The target is a bacterial four helix bundle protein.

Target sequence: MLKNYRELKVWQKSYKLCLDIYHATEGFPKEERYGLSQQIRRAAVSVPSNIAEGYGRRTTQQYIHALYLAYGSLCELETQLMLCHDLKYLESIKHKNLHMSLKETERMLKAPIKSLEALEKSRSS

Starting minibinder sequence: DDDEEDERILLQAIRKLLDVFRNVPDADDDMLDDTVRIVLHLVDKMDASPELRRKRRELERAFEARR

Predicted starting complex, target first:
Amino acid sequence: MLKNYRELKVWQKSYKLCLDIYHATEGFPKEERYGLSQQIRRAAVSVPSNIAEGYGRRTTQQYIHALYLAYGSLCELETQLMLCHDLKYLESIKHKNLHMSLKETERMLKAPIKSLEALEKSRSS
Amino acid sequence: DDDEEDERILLQAIRKLLDVFRNVPDADDDMLDDTVRIVLHLVDKMDASPELRRKRRELERAFEARR
Repeated sequence: MLKNYRELKVWQKSYKLCLDIYHATEGFPKEERYGLSQQIRRAAVSVPSNIAEGYGRRTTQQYIHALYLAYGSLCELETQLMLCHDLKYLESIKHKNLHMSLKETERMLKAPIKSLEALEKSRSS
Repeated sequence: DDDEEDERILLQAIRKLLDVFRNVPDADDDMLDDTVRIVLHLVDKMDASPELRRKRRELERAFEARR
């Protein structure tokens, strides 16, 4: 019985990832404050935000849509992490740790999507 | 409509989850926990049929016994 979206492990993991992104970007060049730092933090915030928004949706299809929005934000975040690493804003070990956390969040997000979406495909005309 | 469609989706999801609980003792509990919680939540938000309500109770009992 789900009393609040905060009981979801995927939300907890994505929230932790978001905090880790904020900490990791604290040392970025000042020139990126309103550039890459802002963009990557926005993508990171969107992940747990979309998961939480799905909790408020009435239908299964609307909930699946919210989870897909979170998944899209994870893909955006992954791209931006690669860029941060290639631009030398992140040490290799920090990039590796954030990437591992992101992939774990992705795996946890895909499970409910696949469980619910595969059933929807069986109803196509 | 939406409720009829959601009913089919949720019934089938519950049947699959119960099958996993019976046949895959080493399944990833963190991922299963989230999926179960989402399914129970979605059933609670709809005007569920007696069948769906019975399956919801069955899933909840199986989930609690596994914890």

All the structures and outcomes here are computed predictions, not laboratory measurements.

Does L40→F in the binder weaken binding? No, predicted binding looks unaffected. Neither side chain keeps a lasting contact with the target from this spot on helix 2, which may be why the swap matters little. The starting design remains the running best.

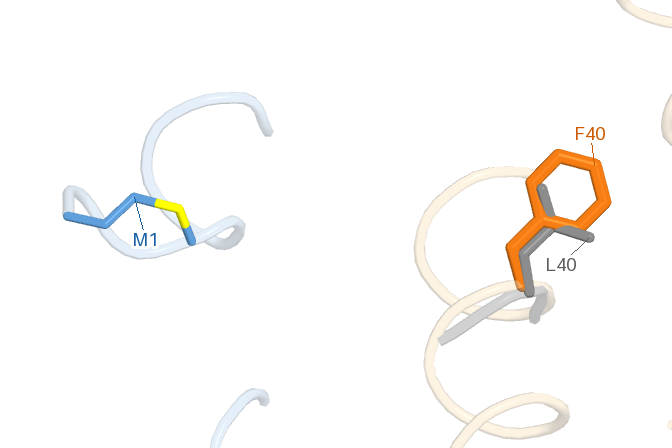
L40→F near target M1, with the old side chain gray, the new one orange and the target blue. Here and below, any dashes link polar atoms that lie close in one sampled model; the description keeps to bonds found in a majority of the models.

Is the M31→R/K45→P/E64→L candidate worse at binding than the running best? Yes, it is predicted to be worse. On binder helix 2, R31 loses methionine's contact with target R107, and P45 gives up lysine's hydrogen bonds to the backbone of target Y55, G56 and R57. Proline may also distort the helix. Position 64, on helix 3, engages the target in neither form.

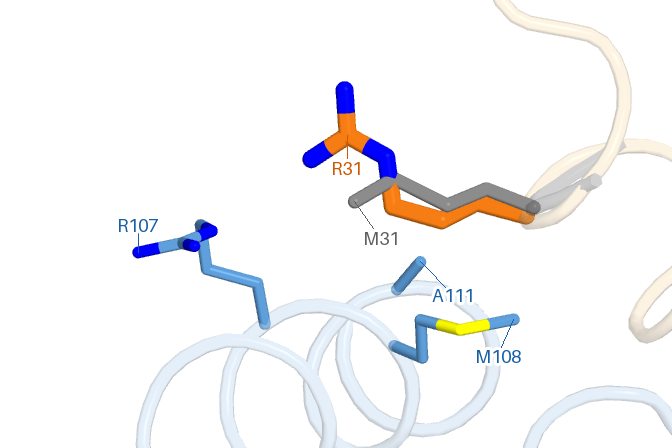
M31→R beside target R107, M108 and A111.

Does E5→Q/R37→E/I38→N disrupt association with the target? Yes, severely: the prediction can no longer place the binder reliably. In the running best, binder E5 and R37 form salt bridges with target R123 and E7, while binder I38, on helix 2, nestles against target L8, Y63 and P112. Lost charge pairs, repulsion from target E7 and lost hydrophobic contact could each contribute.

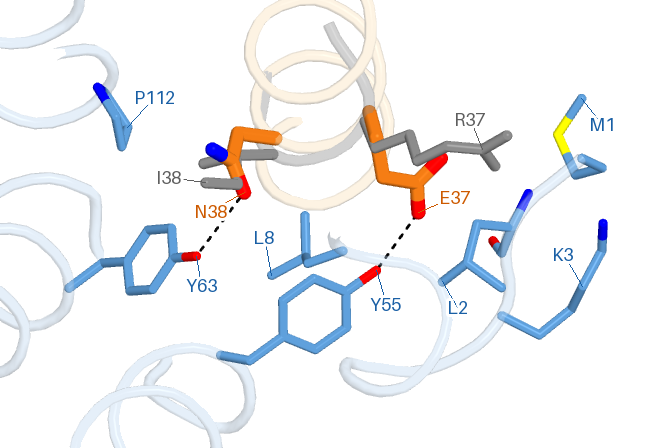
I38→N and R37→E near target L8, Y55, Y63 and P112.

Would E5→Q/D34→M/V39→I make this binder worse or better? Much worse, by prediction, with no dependable bound structure. Binder D34, on helix 2, hydrogen bonds to the backbone of target K9 and V10, a job methionine is ill suited to. That is a plausible cause, though binder E5's charge also goes, and binder V39, which only grazes target L116, grows.

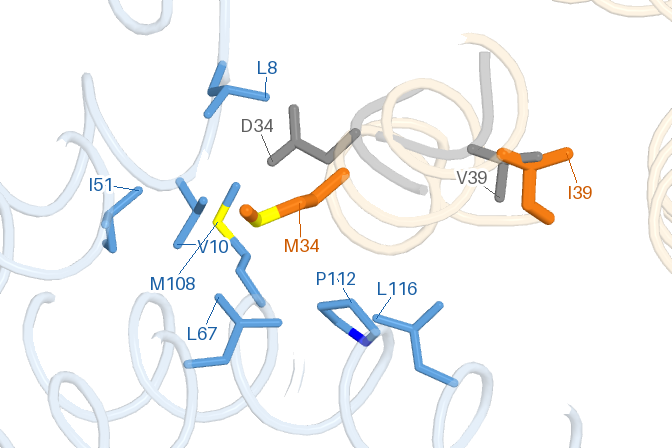
D34→M and V39→I near target L8, V10, P112 and L116.

Would A13→F/K16→L/L42→K help or hurt the interaction? It hurts the modelled interaction badly, and no trustworthy complex emerges. Binder L42, on helix 2, rests against target T60 and Y63, and lysine would bring a positive charge close to target R57 and R58. On binder helix 1, A13 and K16 only brush the target around L119, but a bulky phenylalanine could crowd that gap, so the blame may be shared.

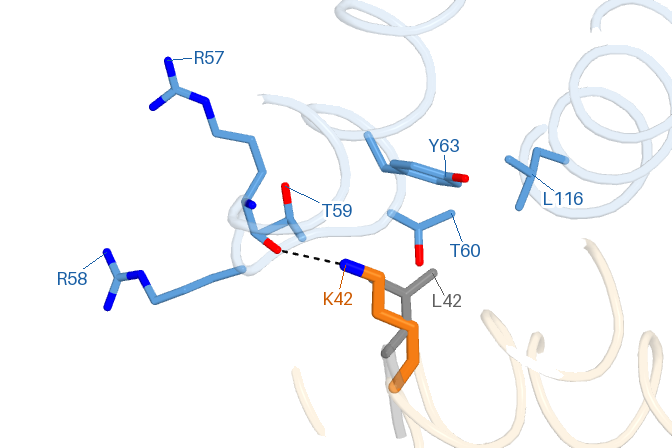
L42→K near target R57, R58, T60 and Y63.

Could D6→L cost the binder some of its grip? Yes, the predicted grip loosens sharply, leaving the binder's placement uncertain. On binder helix 1, D6 lies against target T59 and T60 and hydrogen bonds to the T60 backbone. A target helix begins there, and the exposed amide groups at the start of a helix generally welcome an acidic partner. Leucine's side chain cannot accept a hydrogen bond. As the only substitution here, it suggests that this polar contact is an anchor.

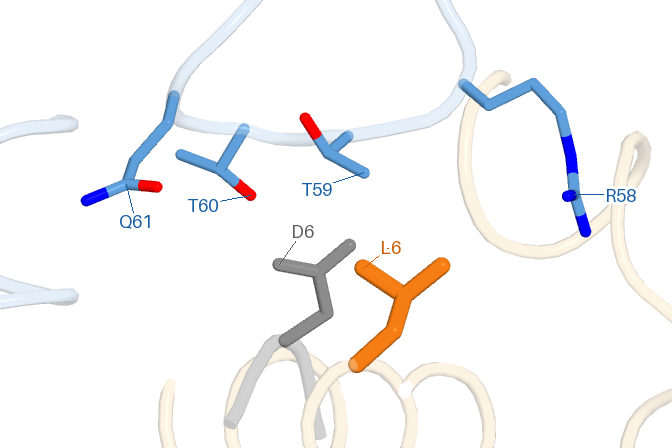
D6→L beside target R58, T59, T60 and Q61.

Does D6→E/M31→I/H41→N weaken binding? No, it strengthens predicted binding. Binder E6 keeps the negative charge and the bond to the target T60 backbone, and also bonds to that threonine's side chain, perhaps thanks to its longer reach. On binder helix 2, N41 holds target Y55 much as histidine does, while I31 keeps target A111 but draws away from R107 and M108. No one substitution can be given the credit, and all three carry forward in the new running best.

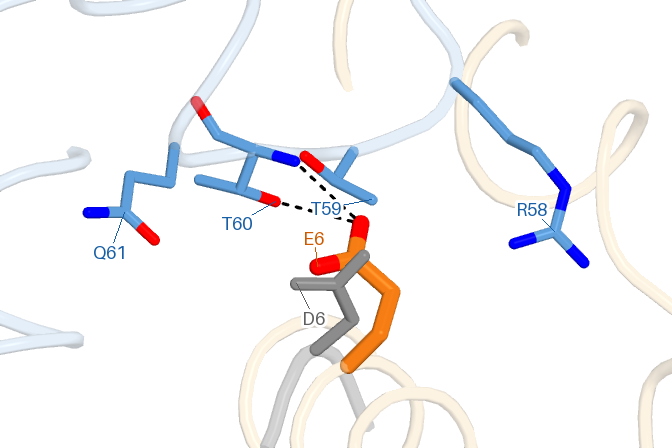
D6→E beside target R58, T59, T60 and Q61.

Is the L10→Y/I38→Q/D44→E candidate worse at binding than the running best? Yes, far worse in the prediction, which fails to settle on a bound arrangement. Binder I38 leans on the ring of target Y63, and glutamine would put a polar amide in that greasy spot. Binder L10 only skims target T60 and binder D44 has no regular partner, so position 38 is the leading suspect, although the larger Y10 could also interfere.

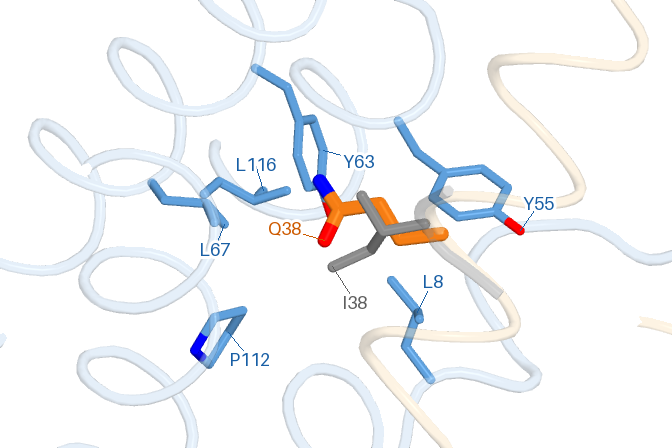
I38→Q, laid onto the earlier design's pose, among target L8, Y63, P112 and L116.

Does E6→N/I38→R/E60→K disrupt the binder's association with the target? Yes, computed association is heavily disrupted, and the binding geometry is unresolved. Binder position 6 loses its negative charge beside target T60, while position 38 brings a long, charged arginine to the hydrophobic patch around target Y63. Either could be enough. Binder E60, on helix 3, has only a glancing contact with target M1 to lose.

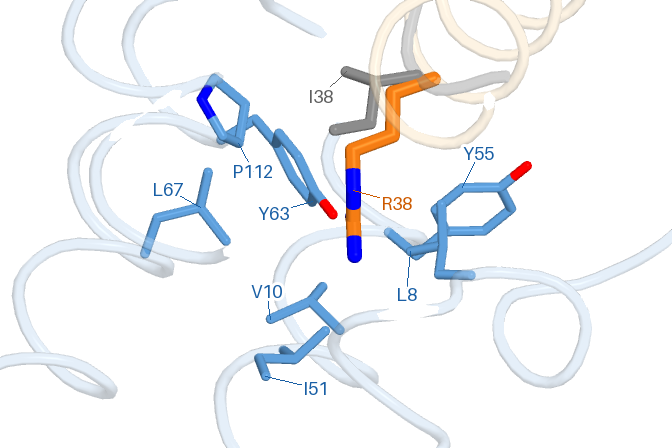
I38→R, laid onto the earlier design's pose, among target L8, Y55, Y63 and P112.

Hypothetically, would E6→Y/Q12→E/R37→M make the binder worse or better? Much worse, according to the prediction. Binder Y6 still hydrogen bonds to target T60, but no longer to its backbone. Further along helix 1, E12 gives up glutamine's contacts with target L119 and S122. Binder M37 stays against target E7 and L8 but cannot form a salt bridge. Several polar links go together, so their separate costs are unknown.

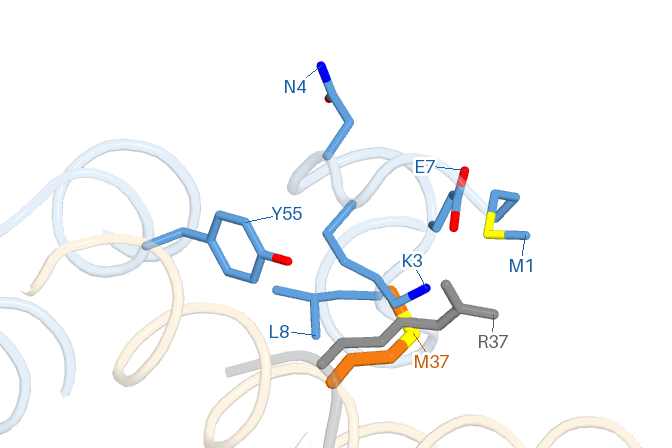
R37→M beside target E7, L8 and Y55.

Would N41→D/L42→Q/E60→Y help or hurt the interaction? It is predicted to hurt a great deal. Binder D41 still touches target Y55 but loses the hydrogen bond to its backbone. Histidine and asparagine can both donate such a bond and aspartate normally cannot, which suggests the site needs a donor. Binder Q42 trades packing against target T59 and T60 for a bond to the R58 backbone, while binder position 60 remains at the fringe.

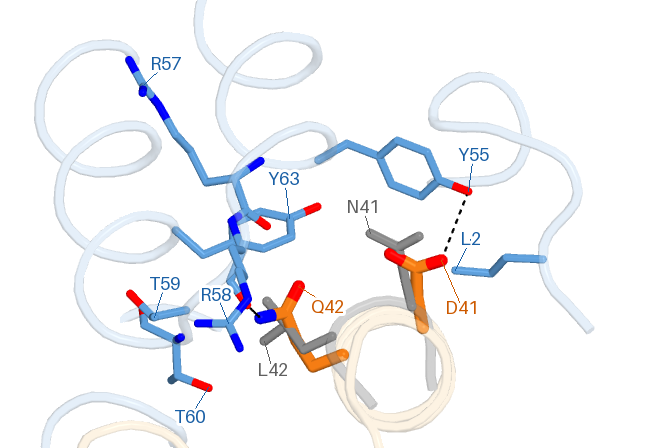
L42→Q and N41→D near target Y55, R58, T59 and T60.

Could K16→R cost the binder some of its grip? No, the modelled grip stays about as before. Arginine keeps the positive charge on binder helix 1 and lies more closely against target L119, while binder L40 and F63 lose touch with target M1. These shifts seem either minor or offsetting, and the running best keeps its lysine.

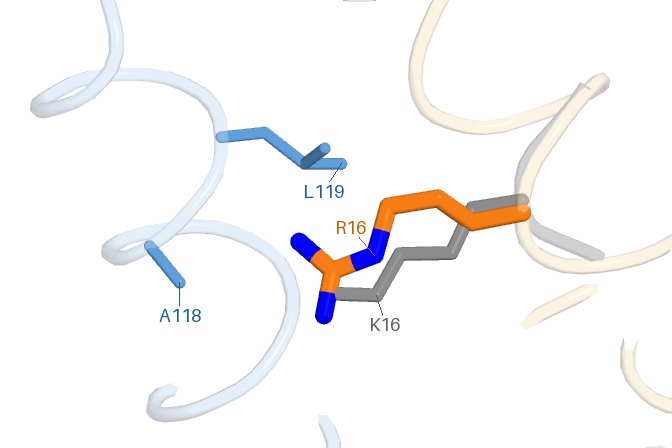
K16→R beside target A118 and L119.

Does I9→Y weaken binding? Yes, predicted binding is weaker. On binder helix 1, I9 sits between target T60 and E120. Tyrosine keeps E120 and picks up L119, but lets go of T60. A compact, branched side chain may simply fit this space better than a long aromatic one.

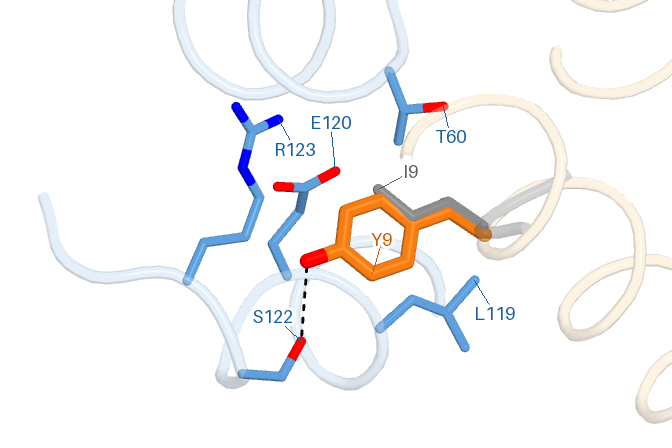
I9→Y near target T60, L119 and E120.

Is the E6→K/R37→L/K45→R candidate worse at binding than the running best? Yes, it is computed to be far worse. With its charge reversed, binder position 6 loses its hold on target T59 and T60, and binder L37 forfeits the salt bridge to target E7. Binder R45 still finds the target backbone, at Y55 and R57. Given the result of D6→L, the lost anchor at position 6 is the likeliest cause.

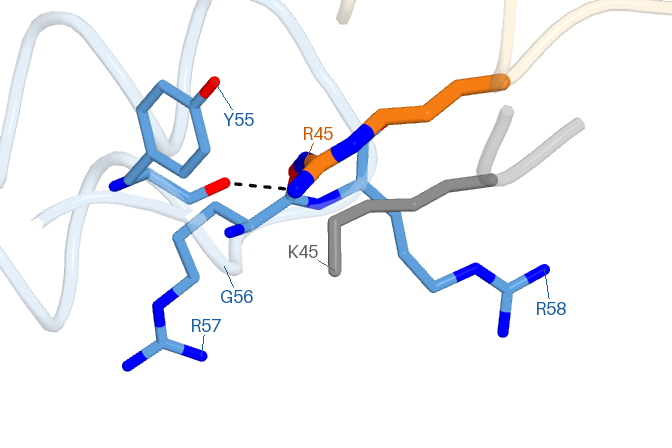
K45→R beside target Y55, G56, R57 and R58.

Does Q12→V/I38→Y/L40→M disrupt association with the target? Yes, predicted association suffers. Binder V12 stays on target L119 but loses the hydrogen bond to S122, and binder M40 drifts from target M1. Binder Y38 keeps target Y63 and adds Y55. The setback is milder than in the candidates with asparagine, glutamine or arginine at 38, which fits a preference for nonpolar surface there, though the accompanying substitutions differ.

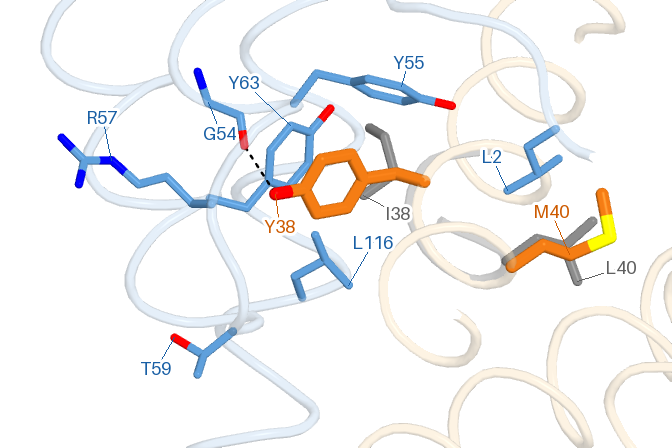
I38→Y and L40→M near target L2, Y55, Y63 and L116.

Would E5→Y/D34→H/E60→Y make this binder worse or better? Far worse, in a prediction that yields no reliable complex. Binder Y5 cannot keep the salt bridge to target R123, and histidine at binder position 34 is probably a poor stand-in for a small acid against the backbone of target K9 and V10. Binder E60 has little contact to lose. Both candidates that replace D34 also replace E5, so the two effects cannot be separated.

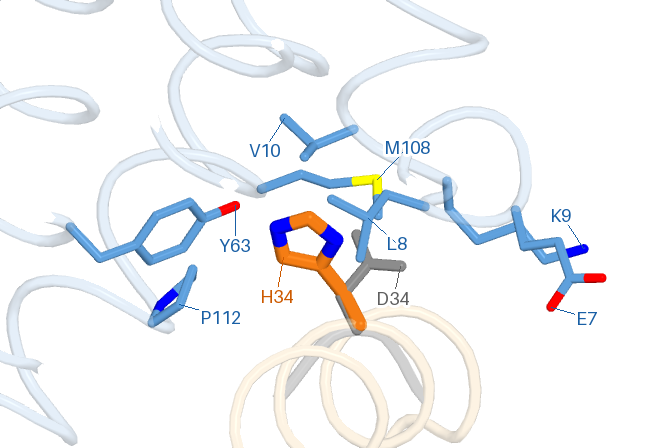
D34→H, laid onto the earlier design's pose, near target L8, K9 and V10.

Would L42→F help or hurt the interaction? It helps the predicted interaction. In the running best, leucine on binder helix 2 reaches target T59 and T60. Phenylalanine keeps both and extends to target Y55, R58 and Y63. Its broad ring appears to fill a tyrosine-lined hollow, which would also fit the poor showing of the candidates with lysine or glutamine here. F42 joins the running best.

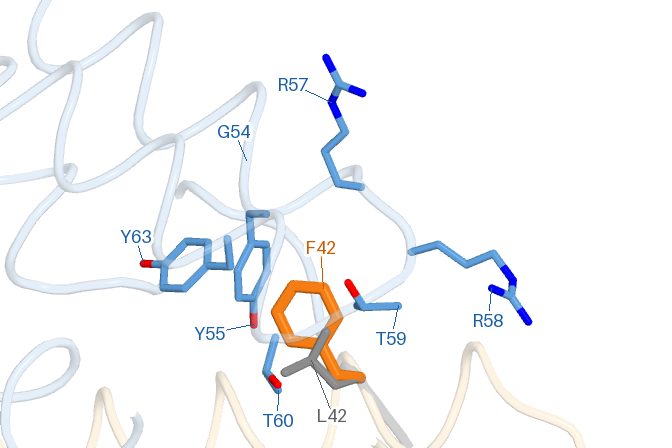
L42→F among target Y55, R58, T59, T60 and Y63.

Could R37→A/L40→F/R67→Q cost the binder some of its grip? No, the predicted grip tightens. Binder R37 no longer forms a salt bridge in the running best, and alanine preserves both its contact with target E7 and its backbone hydrogen bond to target Y55. Binder positions 40 and 67 have no lasting target partner before or after. Elsewhere, binder I9 shifts toward target Q61 and L116, and binder D30 switches its salt bridge from target K13 to K9. The contacts don't clearly explain the gain, but all three substitutions are kept.

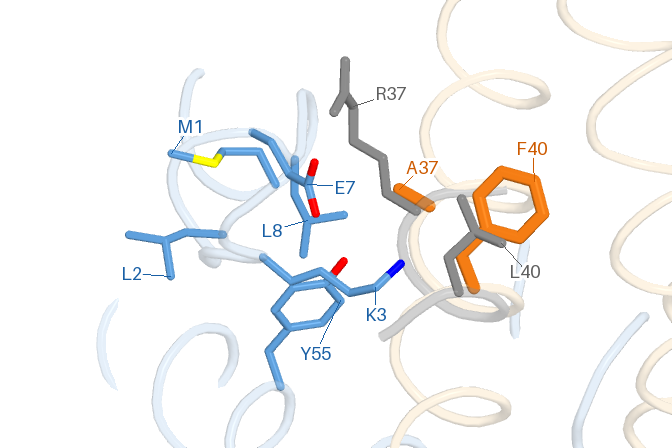
R37→A and L40→F near target M1, E7, L8 and Y55.

That candidate is the best overall. It carries D6→E/M31→I/R37→A/L40→F/H41→N/L42→F/R67→Q and is predicted to bind far better than the starting design, with a confidently modelled interface.

Final sequence: DDDEEEERILLQAIRKLLDVFRNVPDADDDILDDTVAIVFNFVDKMDASPELRRKRRELERAFEARQ

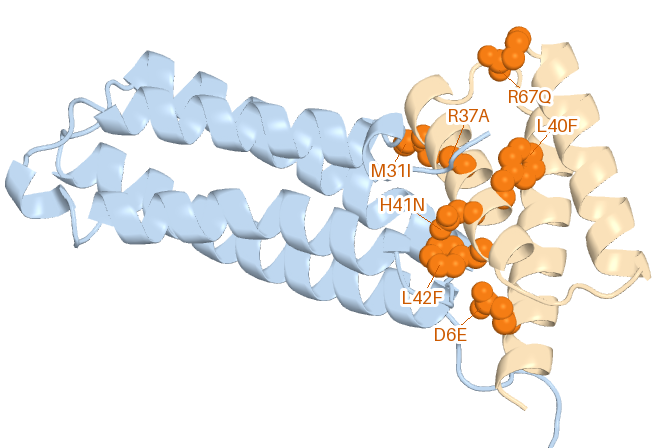
The final complex, with the target pale blue, the binder pale orange and the side chains that differ from the start as orange spheres.

So what does this target want? The predictions favor a hydrophobic center flanked by side chains that hydrogen bond to the target's backbone. At the center, on binder helix 2, they favor phenylalanine at 42 against target Y55 and Y63, and isoleucine at 38 against target Y63, P112 and L116. On binder helix 1, isoleucine suits position 9 better than tyrosine.

Around that center, the best-supported anchor is an acid at binder position 6, facing target T60. Evidence from combined substitutions also favors aspartate at 34 for the backbone of target K9 and V10, a donor such as asparagine at 41 for target Y55, and lysine at 45 for the target backbone from Y55 to R57. Binder positions 16 and 40 tolerate conservative swaps, and 37 does not need its arginine in the final design. The predictions argue against removing the acids at 6 or 34, placing an acid at 41 or a proline at 45, and putting charged or strongly polar side chains at 38 or 42.